# Shaping an antibody against an Enterococcus DUF2187 protein

The target is a DUF2187 domain-containing protein from Enterococcus, or possibly one domain of it: MKKEIILGQKYEVKPERFHRNMVGTAEKITNGGIIFRVESCELCDRETADAHNREITADYADVKQMVGETYFFS

The starting binder is an antibody Fv: VH: QITLKESGPTLVKPTQTLTLTCTFSGFSLSENFVGVSWIRQPPGKALEWLALIFSADFKRNNPSLKSRLTVTKDTSKNQVVLTMTNMDPVDTATYYCARFDQETQTLYWGQGTLVTVSS VL: DIQMTQSPSSLSTSVGDRVTITCRASQGINNDVAWYQQKPGKAPKLLIYEASKLQSGVASRFSGSGSGTDFTFTISSLQPEDVATYFCQQAKGGKITFGQGTKLEIK

Predicted complex (target, then binder):
């Protein structure tokens, strides 16, 4: 069952292409997953994020939880 | 068949509060990826987005009107209510409610109701 | 906030002519643009979504293109029933803005 995603809300997400979790803003809901704008990610994933213009598609299963404005990785 | 209908007063005096009800059928706010939006259009002028409420209790309001707007929902009645305080003649417009599809990011509009603000 | 700048504001042309209307977004919005037709005294009707996809039941003379910030709406051969005002719309982050509209008339 698909998890309801709200446009403009921030989520903790583990995209397949990333080594660690990231925080992203839900930009678009598609049949193939959710397109997130990368707000913050760990250093090991920054090059990957930049290579995708800081937009990453994740499956619904990769979305962990909704997060607040101050949540981020350092 | 999706339908939406706006109801409420058609004449309001300056400083009064406007309350409009959107009653809809053919969908429910219990469905995923759906919302209801309020939009207005002054006579002969551009459309202005007012608010959007989602199936969960999440809302988005036009920041230029932020403190004047309240949007609530009653999912069991298929209703969404807009309240707008301190009405002024410049608020004279046709007010629409519309179904918002989060997946396509599109609107399906009600017929609209003209609200005139005058002494 | 994302501004949608639409041009021209009005257009007068002949039946059978090709009509082109443009919208520019102040920030990238991928392909998430919708186009609406609004006839006098009526609510807007969806024609095009996701920049280029034709809504069900809409005539094939209507089309759209573009991505990122620059978007185009086209009527390939204007018909008398196409007299209306046309709007673009975006909804990034659940915050909706519209173009100012293009009033289309027949000479």
């Amino acid at each position: 069952m698909k998890k309801e995603i709200i446009l403009g809300q921030k989520y903790e997400v583990k995209p397949e292409r990333f080594h660690r979790n990231m925080v992203g803003t839900a930009e678009k809901i598609t049949n193939g997953g959710i397109i997130f704008r990368v707000e913050s990610c760990e250093l090991c994933d920054r090059e990957t994020a930049d290579a995708h213009n800081r937009e990453i598609t994740a499956d619904y299963a990769d979305v962990k939880q909704m997060v607040g404005e101050t949540y981020f990785f350092s | 068949q999706i339908t939406l209908k706006e109801s409420g007063p058609t004449l309001v005096k300056p400083t009064q509060t406007l309350t409009l009800t959107c009653t809809f059928s053919g969908f429910s706010l219990s469905e995923n990826f759906v919302g209801v939006s309020w939009i207005r259009q002054p006579p002969g002028k551009a459309l202005e987005w007012l608010a959007l409420i989602f199936s969960a209790d999440f809302k988005r309001n036009n920041p230029s009107l932020k403190s004047r707007l309240t949007v609530t929902k009653d999912t069991s009645k298929n209703q969404v209510v807009l309240t707008m305080t301190n009405m002024d003649p410049v608020d004279t417009a046709t007010y629409y409610c519309a179904r918002f599809d989060q997946e396509t990011q599109t609107l399906y509009w009600g017929q609209g109701t003209l609200v005139t603000v005058s002494s | 906030d994302i501004q949608m700048t639409q041009s021209p504001s009005s257009l007068s042309t002949s039946v059978g002519d090709r009509v082109t209307i443009t919208c520019r977004a102040s920030q990238g919005i991928n392909n998430d643009v919708a186009w609406y037709q609004q006839k006098p005294g009526k609510a807007p009707k969806l024609l095009i979504y996701e920049a280029s996809k034709l809504q069900s039941g809409v005539a094939s003379r209507f089309s759209g293109s573009g991505s990122g910030t620059d978007f185009t709406f086209t009527i390939s051969s204007l018909q008398p029933e196409d007299v209306a005002t046309y709007f673009c719309q975006q909804a990034k982050g659940g915050k909706i803005t519209f173009g100012q509209g293009t009033k289309l008339e027949i000479k």

All structures and binding effects described here are predictions, not measurements. H: and L: mark the antibody's heavy and light chains, target residues have no prefix, and numbering is sequential along each chain.

The site combines a loop from K2 to L7, strand residues G8, Q9 and T25 to I29, and Y60 on a helix. Hydrophobic I6, L7 and I29 sit among charged E4, E27 and K28. Each trial modifies the current lead, the best design so far.

## Around I6, L7 and K28

Trial 1 makes H:F33I/H:F54D. H:F33, in CDR-H1, rests against E4 and I29 and has a backbone hydrogen bond to E4, while H:F54, in CDR-H2, covers I6. I'd call this pair a loser for predicted binding, by a wide margin. No reliable bound arrangement emerges. Placing a charge against hydrophobic I6 may be costly, though either substitution could be responsible.

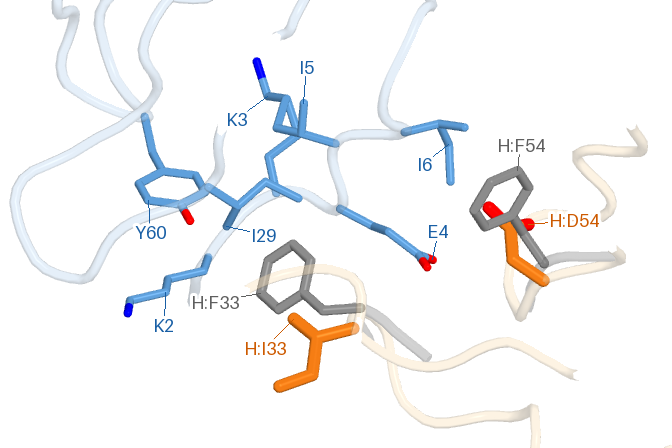
H:F33I/H:F54D overlaid on the earlier pose near E4, I6 and I29, with old side chains gray, new ones orange and target residues blue. These views use one predicted model apiece and draw its polar contacts as dashes; the text goes by what most predictions agree on, which may be fewer bonds.

Trial 2 makes L:N31W/L:A91V. L:N31 in CDR-L1 grazes K28, and L:A91 in CDR-L3 grazes L7. The predicted verdict is a severely impaired binder. Its placement is too uncertain to read contacts from, but both side chains grow, so crowding is plausible.

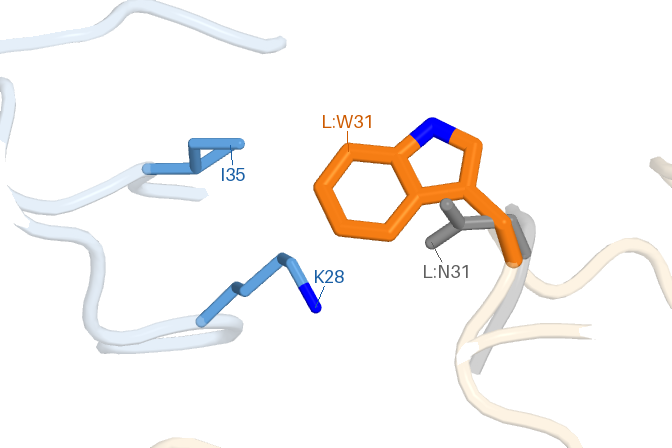
L:N31W overlaid on the earlier pose, beside K28 and I35.

Trial 3, H:F54Y/L:G94F, alters the ring on I6 and a CDR-L3 glycine that skims L7. Next to the current lead, this variant is predicted to bind far worse. It finds no convincing fit. The added hydroxyl may be hard to bury, or the glycine's position may lack room for a ring.

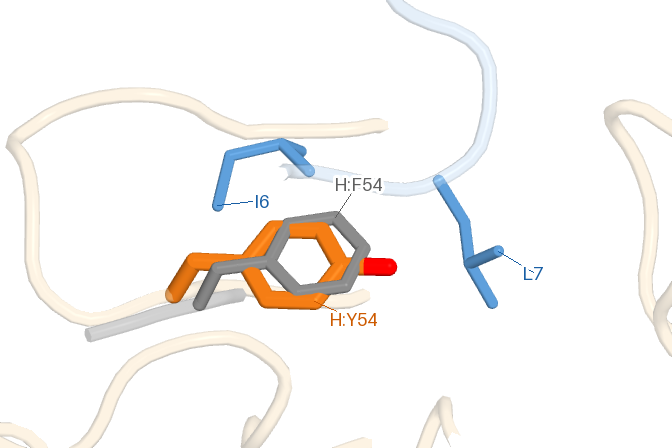
H:F54Y overlaid on the earlier pose, beside I6 and L7.

## The loop around E4

Trial 4 makes H:N32I/H:S55K. H:N32 in CDR-H1 lies against E4, and H:S55 in CDR-H2 hydrogen-bonds to it. With both substitutions in place, binding is expected to increase, and the variant becomes the current lead.

H:I32 touches K2 as well as E4, and H:K55 lies along E4. New backbone hydrogen bonds link H:A56 with E4 and H:Q102 with I5. In exchange, the H:R60 bond to Q9, the H:Q105 bond to E27 and the H:F100 contact with L7 disappear. A better grip along the target loop may outweigh those losses.

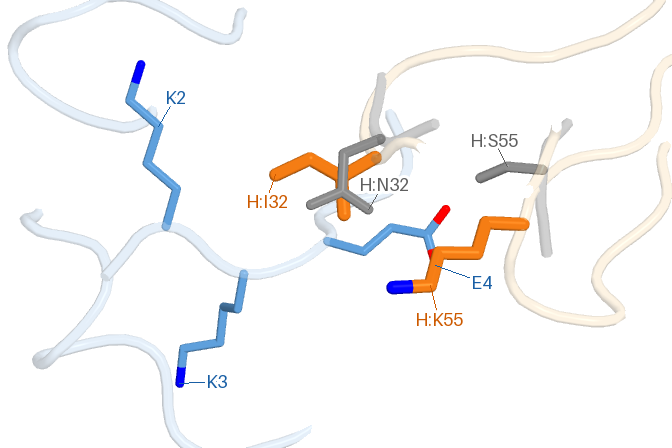
H:N32I/H:S55K beside K2, K3 and E4.

Trial 5, H:K55R/H:R60T, replaces that lysine on E4 and a CDR-H2 arginine that hydrogen-bonds to the L7 backbone. As a result, predicted affinity falls sharply. The modelled complex is unreliable, but threonine is probably too short to reach the backbone as arginine does.

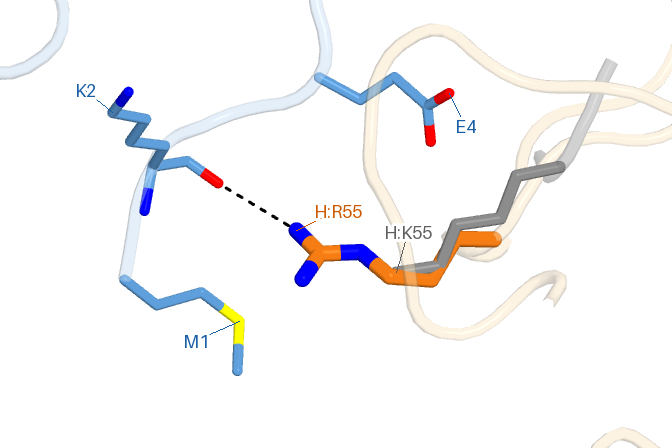
H:K55R beside M1, K2 and E4.

## E27, I29 and Y60

Trial 6 makes L:G93L in CDR-L3, where glycine only brushes L7 and G8. I'd call it neutral for predicted binding, and it is not kept. Leucine settles against G8 and E27, perhaps gaining about as much from contact as it pays for covering a charged surface.

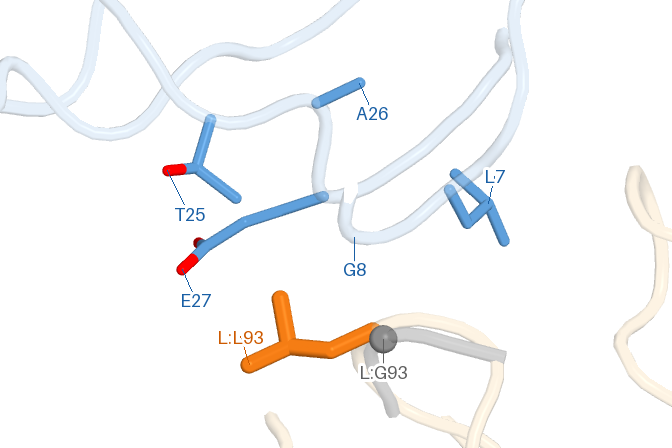
L:G93L beside L7, G8 and T25 to E27.

Trial 7 makes H:F33N/H:E103I. In the current lead, H:F33 touches K3, E4, I5, I29 and Y60, and H:E103 in CDR-H3 leans on I29. The computed verdict is an improved binder, and both substitutions carry forward.

H:N33 trades the ring's broad contact for a hydrogen bond to Y60, while H:I103 stays on I29. Elsewhere, L:K92 no longer sits near the like-charged R37. Isoleucine probably suits hydrophobic I29 better than glutamate does, although neither substitution can be credited alone.

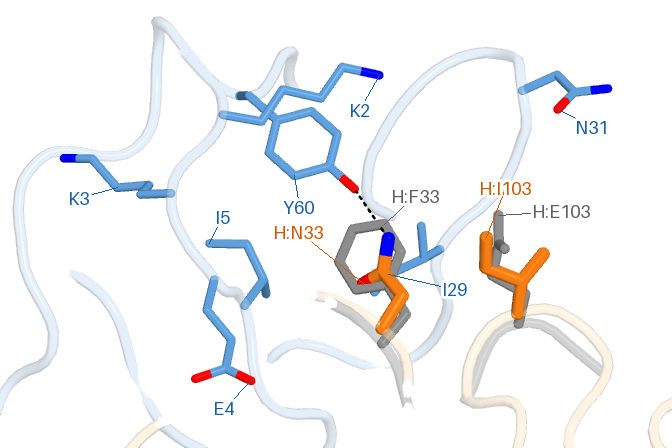
H:F33N/H:E103I near E4, I5, I29 and Y60.

## CDR-H1, CDR-H2 and the K28 edge

Trial 8 makes H:I32D/H:K55Y. H:I32 contacts K2 and E4, and H:K55 now has a backbone hydrogen bond to E4 besides lying against it. Compared with the current lead, the variant is modelled to bind much worse. No trustworthy pose results. Aspartate may repel E4, and tyrosine removes a positive charge beside it.

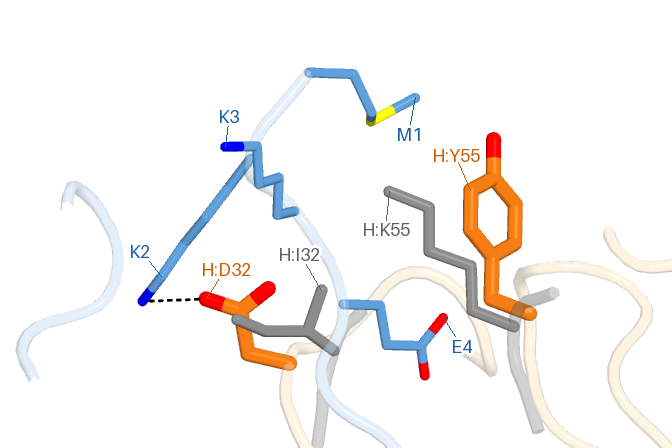
H:I32D/H:K55Y beside M1 to E4.

Trial 9, H:F54W/H:F58L, changes both CDR-H2 rings on I6, of which H:F58 also touches Q9. Once these are swapped, binding is expected to drop steeply. The new contacts are uncertain, but enlarging one side chain while shrinking the other could spoil the fit around I6.

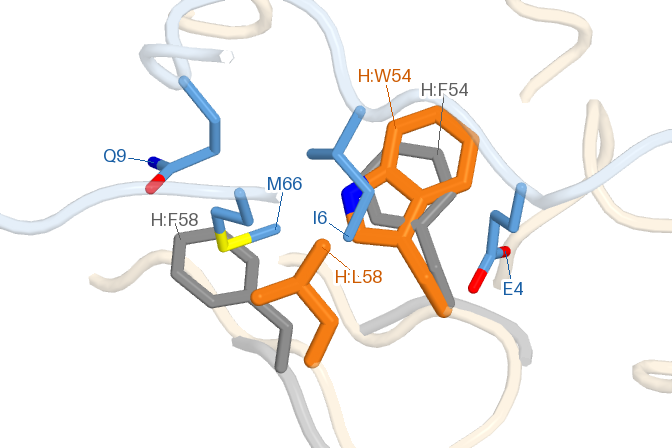
H:F54W/H:F58L overlaid on the earlier pose, with E4, I6, Q9 and M66.

Trial 10 makes H:N33V/L:N31G. In the current lead, these asparagines hydrogen-bond to Y60 and K28, respectively. Predicted affinity decreases greatly as a result. Neither replacement keeps a steady contact, and the antibody shifts. H:K55 gains a salt bridge to E4, H:F58 reaches M66 and H:R60 bonds to the G8 backbone, but H:K55 and H:A56 lose their backbone bonds to E4. The new contacts apparently cannot replace the lost hydrogen bonds.

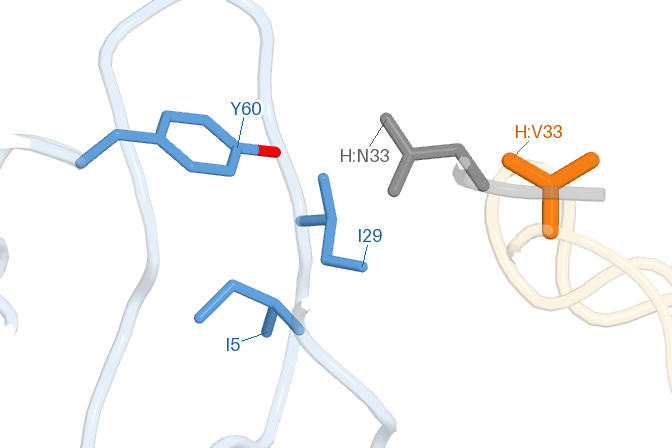
H:N33V near I5, I29 and Y60.

Trial 11, H:F54I/L:N31D, replaces a ring on I6 and the asparagine bonded to K28. I'd call it a heavy loser for predicted binding. The antibody has no dependable placement. Aspartate could in principle pair with K28, but branched isoleucine may be a poor stand-in for a flat ring.

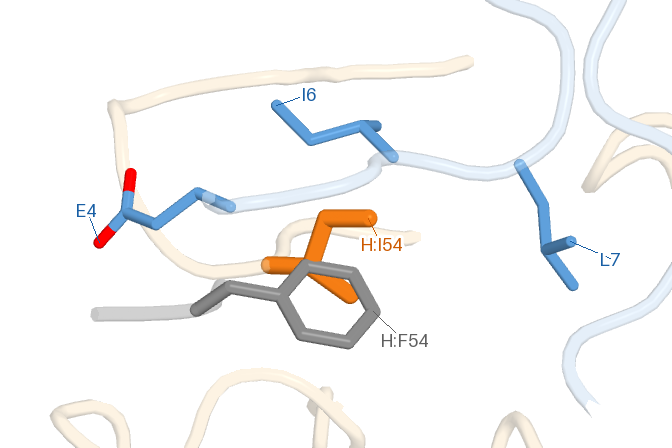
H:F54I beside E4, I6 and L7.

## CDR-H3 and the rim of the site

Trial 12 makes H:Q105L in CDR-H3, where glutamine now only skims L7 and E27. Next to the current lead, the variant is predicted to bind better, so it takes over. Leucine merely grazes L7, and the contacts do not explain the gain. A nonpolar side chain may simply be easier to shield from water here.

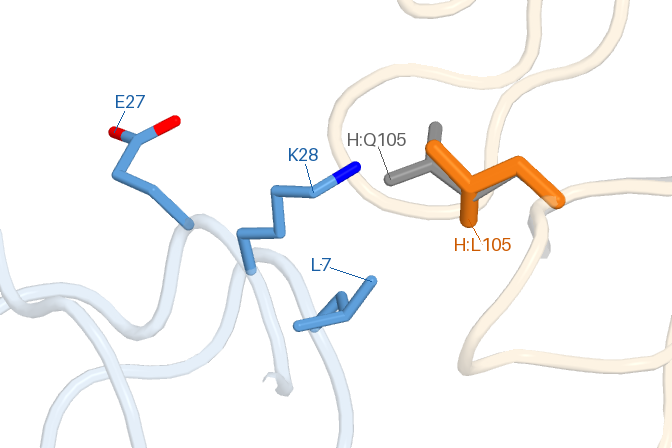
H:Q105L near L7, E27 and K28.

Trial 13, H:I32H/H:F54M, changes the isoleucine on K2 and E4 and the phenylalanine on I6. With this pair, binding is expected to fall far below that of the current lead. H:H32 keeps E4 but loses K2, and H:M54 still meets I6. The H:N33 bond to Y60 vanishes, as do the backbone bonds from H:K55 and H:A56 to E4. This suggests that side-chain shape here helps position neighbouring hydrogen bonds.

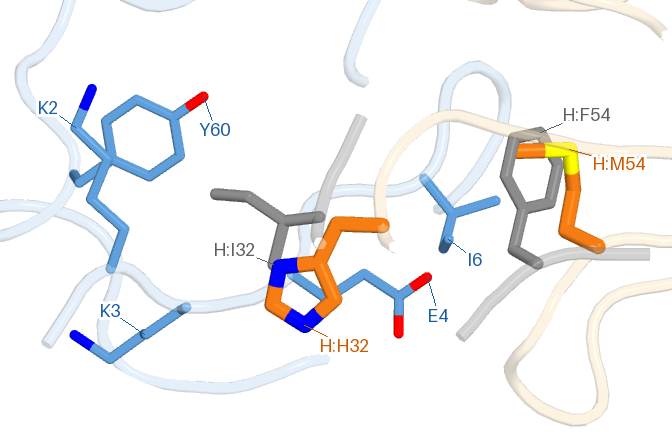
H:I32H/H:F54M near K2, E4, I6 and Y60.

Trial 14 makes H:L107F/L:G93L. H:L107 in CDR-H3 has no lasting target contact, and L:G93 lightly touches L7 and G8. As a result of the pair, predicted affinity increases, and this becomes the current lead.

L:L93 again meets G8 and E27, while H:F107 stays off the target. H:I32 gains contact with Y60, and L:D32 loses its close packing against K28. Since L:G93L alone is neutral in an earlier lead, H:F107 may help indirectly by adjusting the loops, but the changed background leaves that open.

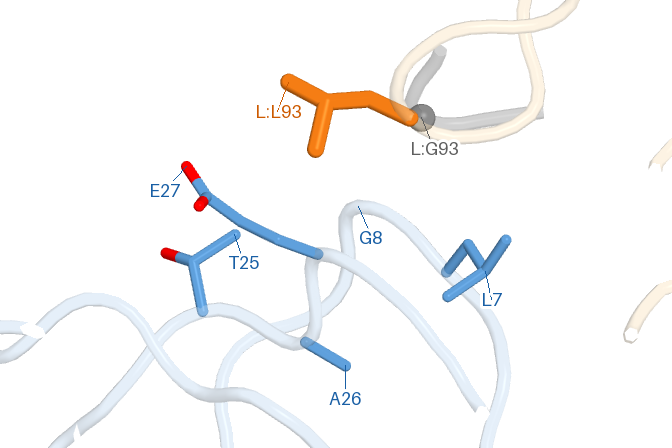
L:G93L beside L7, G8, T25, A26 and E27.

## Y60 and the L7 backbone

Trial 15 makes H:N33V/H:R60S. H:N33 touches I29 and hydrogen-bonds to Y60, and H:R60 bonds to the L7 backbone. The predicted verdict is an impaired binder, so the current lead stands. Valine keeps only the I29 contact, and serine has no steady partner. The missing hydrogen bonds are the likely cost.

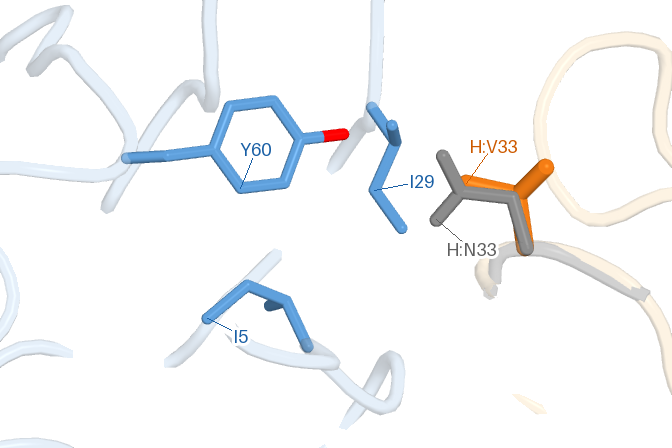
H:N33V beside I5, I29 and Y60.

## The whole interface

The best design carries H:N32I/H:F33N/H:S55K/H:E103I/H:Q105L/H:L107F/L:G93L. It is predicted to bind far better than the start, with a confidently modelled interface.

Its sequence is: VH: QITLKESGPTLVKPTQTLTLTCTFSGFSLSEINVGVSWIRQPPGKALEWLALIFKADFKRNNPSLKSRLTVTKDTSKNQVVLTMTNMDPVDTATYYCARFDQITLTFYWGQGTLVTVSS VL: DIQMTQSPSSLSTSVGDRVTITCRASQGINNDVAWYQQKPGKAPKLLIYEASKLQSGVASRFSGSGSGTDFTFTISSLQPEDVATYFCQQAKLGKITFGQGTKLEIK

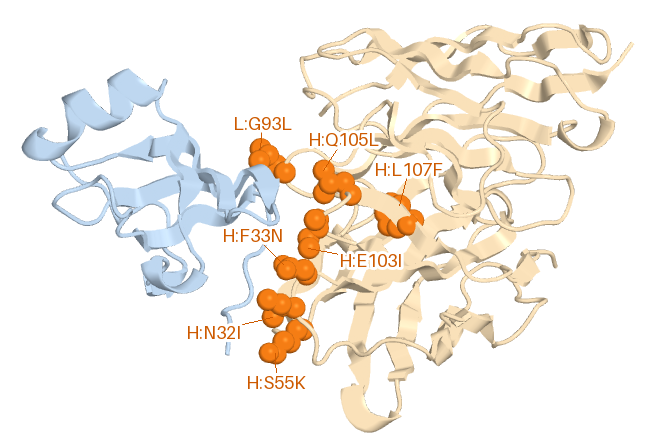
The final complex, with the target pale blue, the binder pale orange and side chains that differ from the start as orange spheres.

Most substitutions come in pairs, so preferences at single positions are inferences. The predictions favor nonpolar cover for the target's hydrophobic residues: H:F54 and H:F58 on I6, H:I103 on I29, and H:L105 near L7. At the rim, they favor H:I32 against K2, E4 and Y60, and L:L93 on G8 and E27 in the company of H:F107.

They also favor well-placed polar groups. H:N33 bonds to Y60, the long side chains of H:R60 and H:Q102 reach the target loop's backbone, H:K55 and H:A56 hold E4 through backbone bonds, and L:D32 forms a salt bridge with K28.

The predictions argue against replacing H:F54, since every variant that does so fares far worse, even with another aromatic ring. They also discourage an acid beside E4, replacements for L:N31, and side chains that give up the hydrogen bonds to Y60 or the L7 backbone.